Client: The target is an Fe2OG dioxygenase domain-containing protein from Bacteroidota, and the binder is a 73-residue minibinder.

Target sequence: MPEGFYYYPDFISQAEEQQLMEIIQQIELHAMVFHQYTAKRKVASFGYDYNFSTRKITKGISIPETFNWIIDRVSEQLMVSRDQIAELLVTEYPVGSVINWHRDAPPFESIAGISLGIDCIFKLRPYEKSLQSRKSIISLPVRQRSLYIMQGPARTDWEHSTAPITDIRYSITFRTLKPG

Starting binder: MYTPEEVPNLSDEELKESKKVVDARIVDLLNESSGHNVGDLDLTDDQQKEFFELYELAQAMLKEFEKRERERQ

Predicted structure:
Amino acid sequence: MPEGFYYYPDFISQAEEQQLMEIIQQIELHAMVFHQYTAKRKVASFGYDYNFSTRKITKGISIPETFNWIIDRVSEQLMVSRDQIAELLVTEYPVGSVINWHRDAPPFESIAGISLGIDCIFKLRPYEKSLQSRKSIISLPVRQRSLYIMQGPARTDWEHSTAPITDIRYSITFRTLKPG
Amino acid sequence: MYTPEEVPNLSDEELKESKKVVDARIVDLLNESSGHNVGDLDLTDDQQKEFFELYELAQAMLKEFEKRERERQ
């Protein structure tokens, strides 16, 4: 695994997963829209947002207090104060969803994610194109109720993607901001 | 896949079928993006080039549909 990538299976219990799913059901998720085109993936972002076009961070909707207990758990695992969790993103992925190769938006330093509902295959590859090959790809089964963390080299020097999923998947991702 | 310059020369059937293919590919690229800001795309450089080329083509097709509709009135 890349340095700075950490994986904790069974991070939350089945009861805790059910609690998070109930919270998510009360959140209005929005599809991405571009002119007349509507994506199938739905999201709700809380805290700070990054605008890819302007390359600026803006303050959005406050993170709901119903997430406080899981923020406490995740911030403890990240070894940061809960105040450093700048963004919480809820995502619903429809059947067959793939997220292509990327790194998370530039202003974020540490990334953590909780998978809900089903397992997902994460793939990791070096960001530097000269280092990319079929042999440099790492595949990781990310189980439901697990926590993954991307810090340091895993955050900066590696891209990640997801393989097609067989059922609806939910995720909650937590991001800290870079200093300054 | 046609160019925007070829669009006026397509038959009604070719135009309809080609627009379906173009629209479907645009939606696929949108679904595969990693961005979470509504209305903003987070695509690789190659995908961004493809996406904007497809969008330009789709706009040309829409204009051609509107032109043909006006000519039928």

Where does the binder sit?

Consultant: Mostly on target loops, including Met32 to Arg41 and the stretches around Phe52 and Asn100. All structures and outcomes here are computed predictions, not laboratory measurements.

Client: What does Glu32Gly, in the binder's second helix, do to binding?

Consultant: It leaves predicted binding about unchanged. Glutamate and glycine both hydrogen-bond to target Asn100 through the backbone, so the side chain seems dispensable. The starting design remains the current lead.

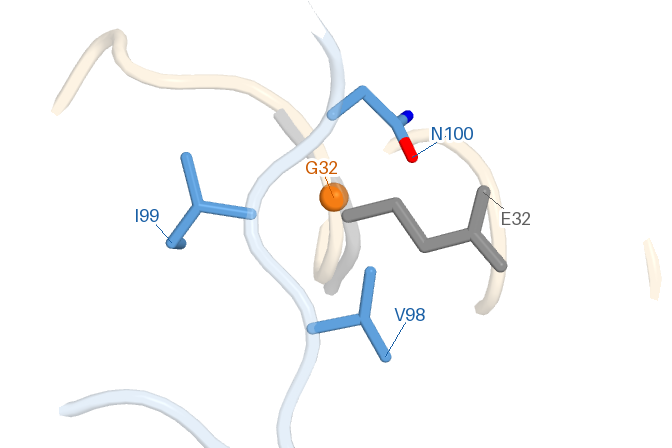
Glu32Gly is shown with the old side chain in gray, the new residue in orange, and target Val98, Ile99 and Asn100 in blue. Each close-up shows one of several predicted models, with close polar atoms joined by dashes; the text follows the consensus of the predictions, so the two can differ.

Client: Does Asn31Leu gain or lose affinity against the current lead?

Consultant: It loses a great deal of predicted affinity. Binder Asn31 rests against target Lys40 and hydrogen-bonds to its backbone. Leucine's side chain cannot make that bond, a plausible cause, although this candidate has no reliably modelled position.

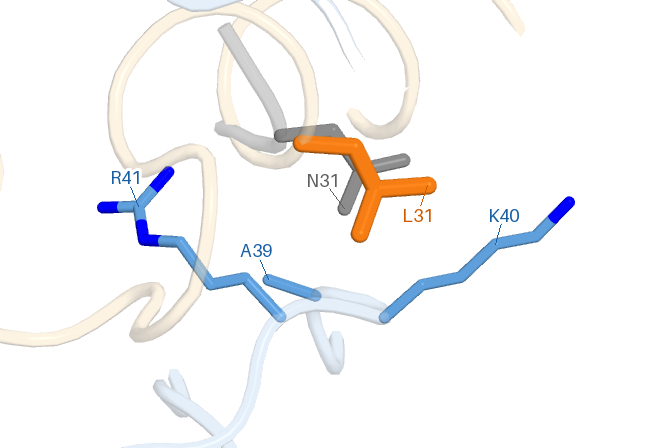
Asn31Leu is overlaid on the earlier pose beside target Ala39, Lys40 and Arg41.

Client: How do Ile26Trp and Tyr55His together alter the interaction?

Consultant: The predicted interaction is diminished. Both original residues lie against target Tyr37, and binder Tyr55 also meets target Phe34 and His35. Tryptophan may crowd this patch while histidine covers less of it, but the new placement is uncertain and neither substitution can be singled out.

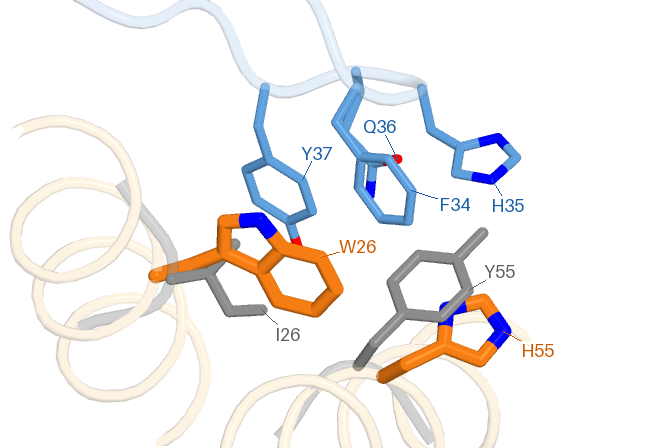
Ile26Trp and Tyr55His are overlaid on the earlier pose near target Phe34, His35 and Tyr37.

Client: Which binds more tightly, the Gln47His candidate or the current lead?

Consultant: The candidate is predicted to, and becomes the current lead. In the binder's third helix, Gln47 only grazes target Asn100, whereas histidine hydrogen-bonds to it. That bond probably helps, along with new packing of binder Leu30 against target Met32 and binder Phe52 against target Phe34.

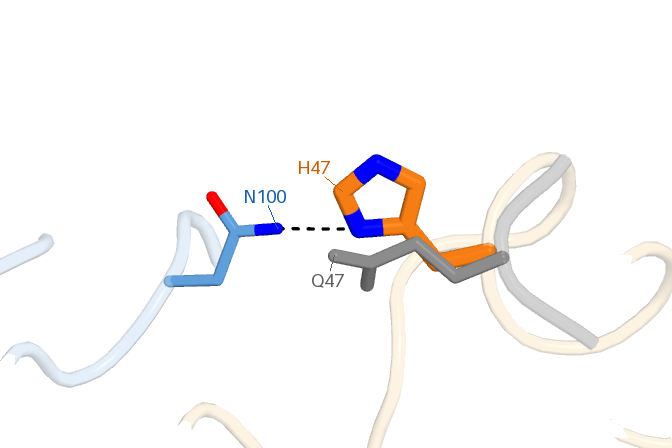
Gln47His is shown beside target Asn100.

Client: Does Leu30Ile with Asn37Val gain or lose affinity?

Consultant: It loses predicted affinity. Binder Leu30 nestles among target Met32, Phe34, Tyr37, Thr38 and Ala39; isoleucine keeps only Tyr37 and Ala39. In the binder's loop, valine packs against target Asp49, which asparagine hardly reaches. Isoleucine's branching near the backbone may fit poorly, though either substitution could contribute.

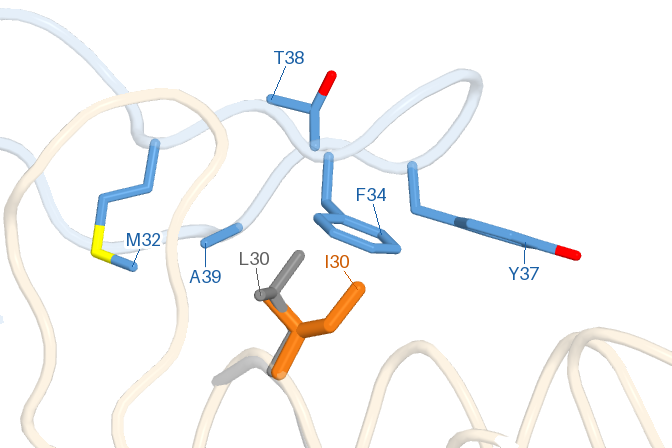
Leu30Ile is shown among target Met32, Phe34, Tyr37 and Ala39.

Client: What does Ser33Ala do to binding?

Consultant: Predicted binding stays about the same, so the current lead stands. Either residue at this loop position bonds to target Arg41 through its backbone, suggesting the hydroxyl adds little here.

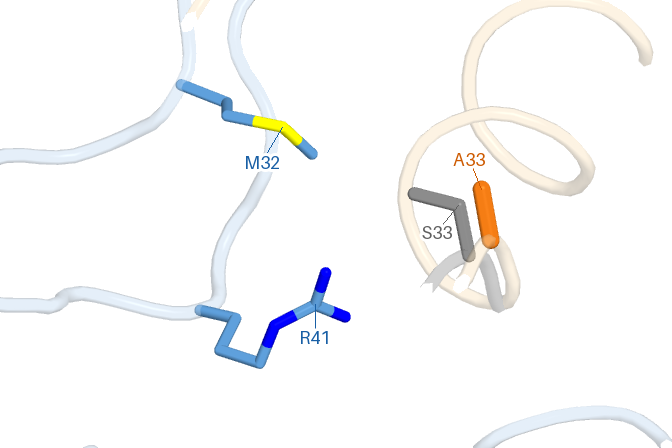
Ser33Ala is shown with target Met32 and Arg41.

Client: Does Leu30Pro with Asp40Asn gain or lose affinity against the current lead?

Consultant: It is predicted to lose heavily. The pair replaces the well-packed binder Leu30 and a loop aspartate lying against target Asn51 and Phe52. No dependable structure emerges, but proline lacks a backbone amide hydrogen and may disrupt the second helix.

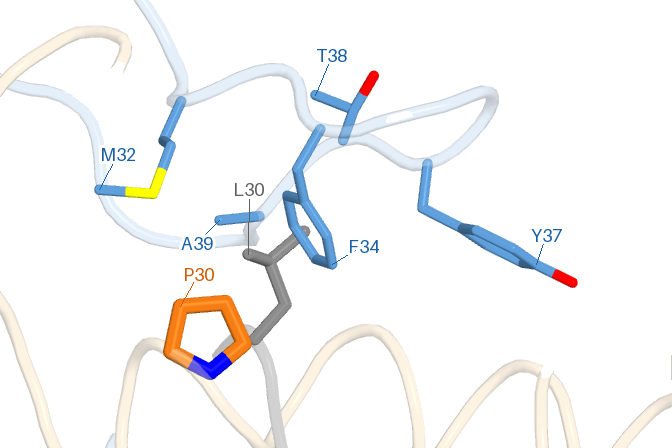
Leu30Pro is shown among target Met32, Phe34, Tyr37 and Ala39.

Client: How do Asn31Met and Asn37Arg alter the interaction?

Consultant: The modelled interaction is greatly diminished, and the binder's placement is unclear. Binder Asn37 has little contact to lose, while methionine, like leucine, cannot reproduce Asn31's side-chain bond to target Lys40. That suggests position 31 again, without clearing the arginine.

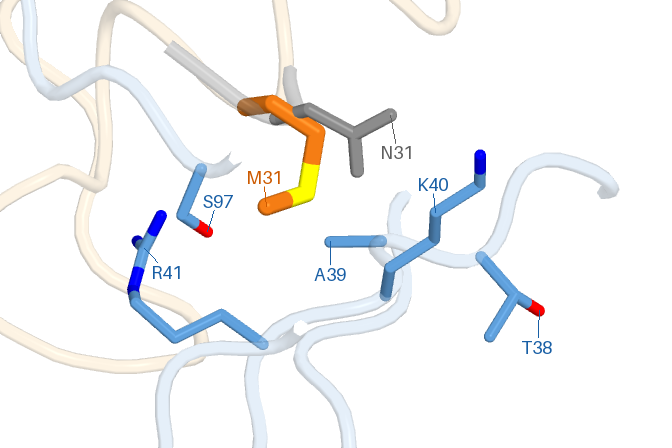
Asn31Met is overlaid on the earlier pose near target Ala39, Lys40 and Arg41.

Client: Which binds more tightly, Asp42Val with Tyr55Phe or the current lead?

Consultant: The candidate does, in the prediction, and both substitutions carry forward. Binder loop position 42 trades contact with target Phe52 for His102. Binder Phe55 gives up tyrosine's hydrogen bond to target His35 but still packs against Phe34, His35 and Tyr37. The ring seems to matter more than the hydroxyl, though the credit belongs to the pair.

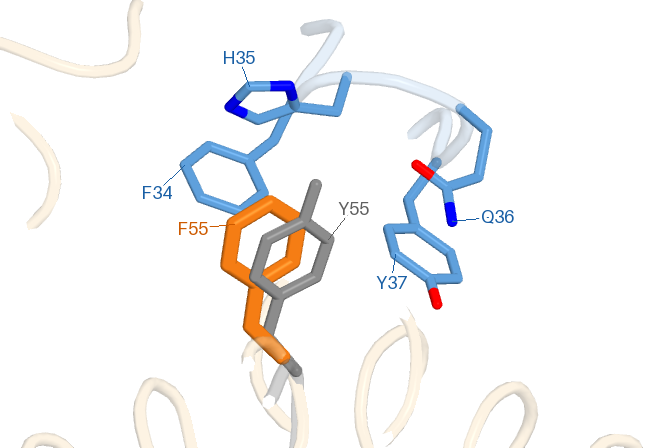
Tyr55Phe is shown against target Phe34, His35 and Tyr37.

Client: Does Glu32Arg gain or lose affinity?

Consultant: Neither; predicted affinity is essentially unchanged, and it is not kept. Arginine retains the backbone bond to target Asn100 and adds packing there, so charge appears unimportant at this position.

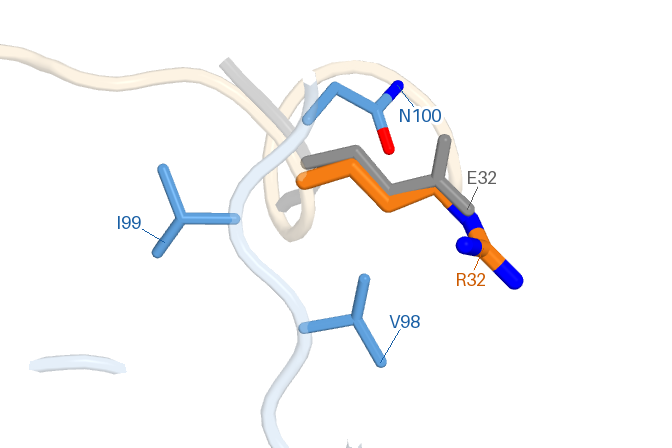
Glu32Arg is shown beside target Val98, Ile99 and Asn100.

Client: What does His36Thr do to binding?

Consultant: It leaves predicted binding roughly level, so histidine stays. In the binder's loop, His36 contacts target Val43, Ser45 and Leu89 and hydrogen-bonds to Glu87. Threonine only skims that surface, and the contacts do not explain why this costs so little.

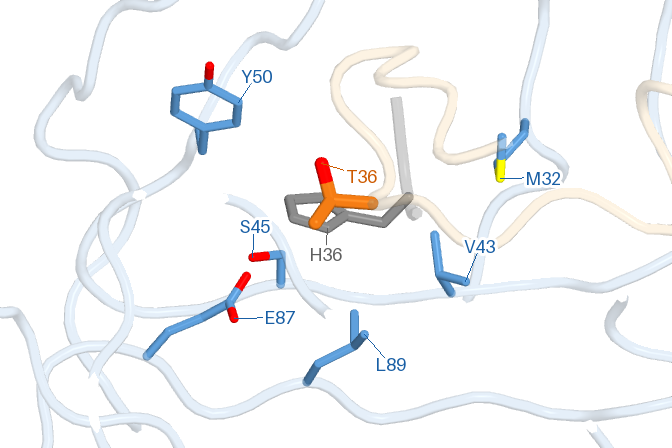
His36Thr is shown near target Val43, Ser45, Glu87 and Leu89.

Client: Does Val38Glu gain or lose affinity against the current lead?

Consultant: It gains predicted affinity and becomes the current lead. The loop valine scarcely reaches target Val33, whereas glutamate lies against target Phe34 and His35 and hydrogen-bonds to the latter. Its length and polar tip probably help. Binder His36 also gains a bond to target Asp49, and binder Leu41 now meets target Phe34.

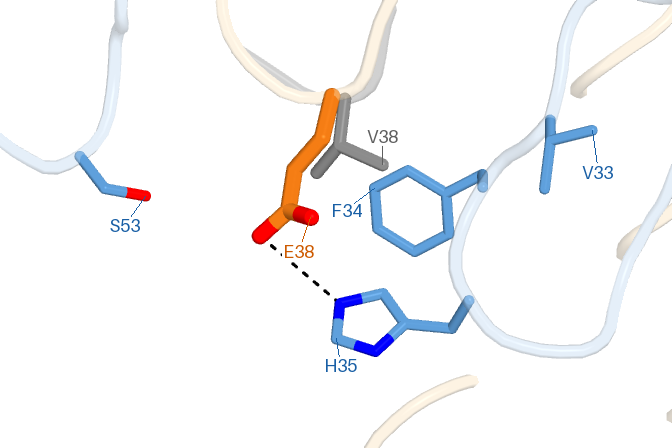
Val38Glu is shown with target Val33, Phe34 and His35.

Client: How does Gly35Asp alter the interaction?

Consultant: The predicted interaction is sharply diminished. Binder Gly35 bonds through its backbone to target Arg41; aspartate loses that bond and sits against target Met32. Binder Leu30 also loses its bond to Arg41, suggesting that a side chain here displaces the loop and its neighbors.

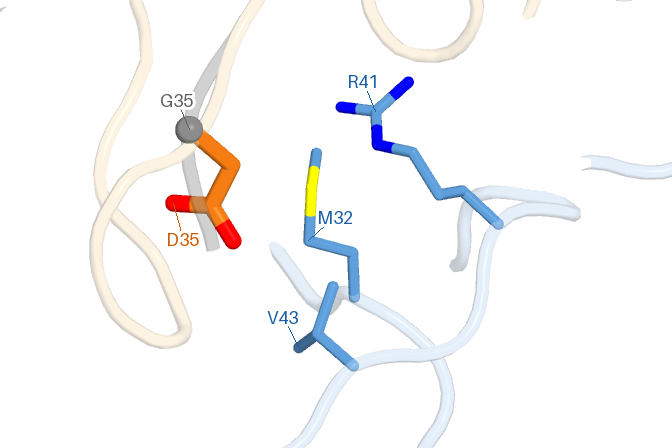
Gly35Asp is shown near target Met32, Arg41 and Val43.

Client: Which binds more tightly, Asp23Val with Leu30Trp or the current lead?

Consultant: The current lead, by a wide predicted margin. Valine loses binder Asp23's hydrogen bond and most of its contact with target Tyr37. Tryptophan makes extensive contact, but binder Asn31 stops packing against target Lys40, and binder Ser33 loses a bond to target Arg41. The added bulk, the lost aspartate or both may be responsible.

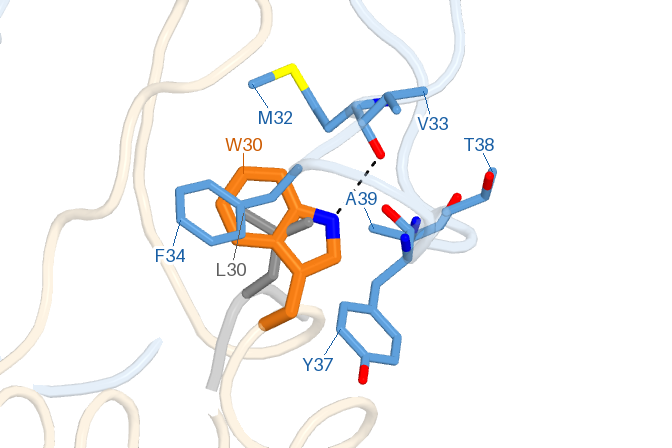
Leu30Trp is shown among target Met32, Val33, Phe34 and Tyr37.

Client: Does Glu32Ile with Gly39Asp gain or lose affinity?

Consultant: Neither; predicted affinity is conserved, and the current lead stays. Binder positions 32 and 39 keep their backbone bonds to target Asn100 and Phe52, respectively. Isoleucine swaps a side-chain bond to Asn100 for packing, and aspartate adds a bond to target Asn51. These changes may be minor or may cancel.

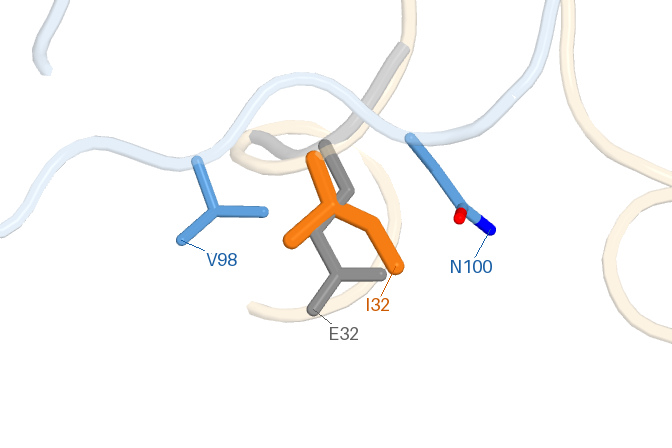
Glu32Ile is shown beside target Val98 and Asn100.

Client: What does His36Thr do to binding now that the binder carries Glu38?

Consultant: It enhances predicted binding and is carried forward. Threonine gives up histidine's hydrogen bonds to target Ser45 and Asp49, but this time packs against Val43 and Leu89. Since the same substitution is neutral without Glu38, that residue may settle the loop so that a smaller side chain fits these hydrophobic strand residues.

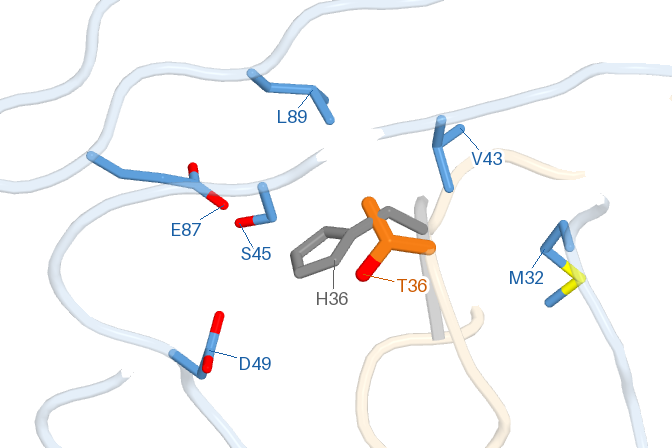
His36Thr is shown with target Val43, Ser45, Asp49 and Leu89.

Client: Does Ala58Leu gain or lose affinity against the current lead?

Consultant: It loses substantially in predicted affinity. In the third helix, alanine just brushes target Tyr37. Leucine packs against that ring, but binder Phe55 loses contact with it, binder Phe52 leaves target Phe34, and binder Gln59 loses its bond to target Gln36. The larger side chain probably pushes the helix out of position.

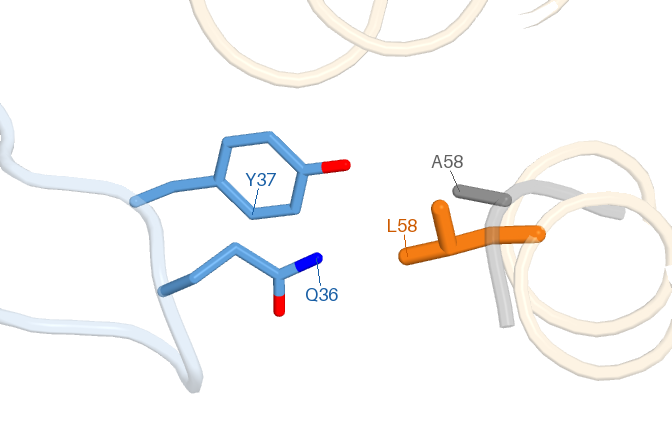
Ala58Leu is shown beside target Gln36 and Tyr37.

Client: Which design is best overall?

Consultant: The one combining His36Thr, Val38Glu, Asp42Val, Gln47His and Tyr55Phe. It is predicted to bind far better than the start, with a confidently modelled interface.

Final binder: MYTPEEVPNLSDEELKESKKVVDARIVDLLNESSGTNEGDLVLTDDHQKEFFELFELAQAMLKEFEKRERERQ

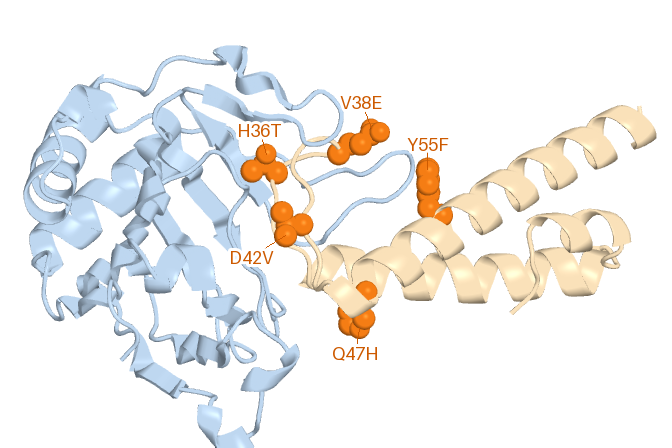
The final complex shows the target in pale blue, the binder in pale orange, and side chains that differ from the start as orange spheres.

Client: What does this target want from a binder?

Consultant: The predictions favor closely fitted hydrophobic cover for target Phe34 and Tyr37, supplied by binder Ile26, Val27, Leu30, Leu41, Phe51, Phe52 and Phe55. Beside it, they favor polar anchors: binder Asn31 for the backbone of target Lys40, and possibly binder Asp23 for target Tyr37.

In the binder's loop, they favor glycine at 35 next to target Arg41, glutamate at 38 and, alongside it, a compact threonine at 36. Valine at 42 is supported only together with Phe55. Histidine is favored at 47, although its bond to target Asn100 is not evident in the final complex. Binder position 32 tolerates varied side chains and 33 accepts alanine, probably because their backbones make the bonds that matter.

The predictions disfavor hydrophobic replacements for binder Asn31, aspartate at 35 and bulk at 58. Every candidate replacing Leu30 also fares worse, though each carries another substitution. An added contact seems worth having only when the surrounding anchors stay in place.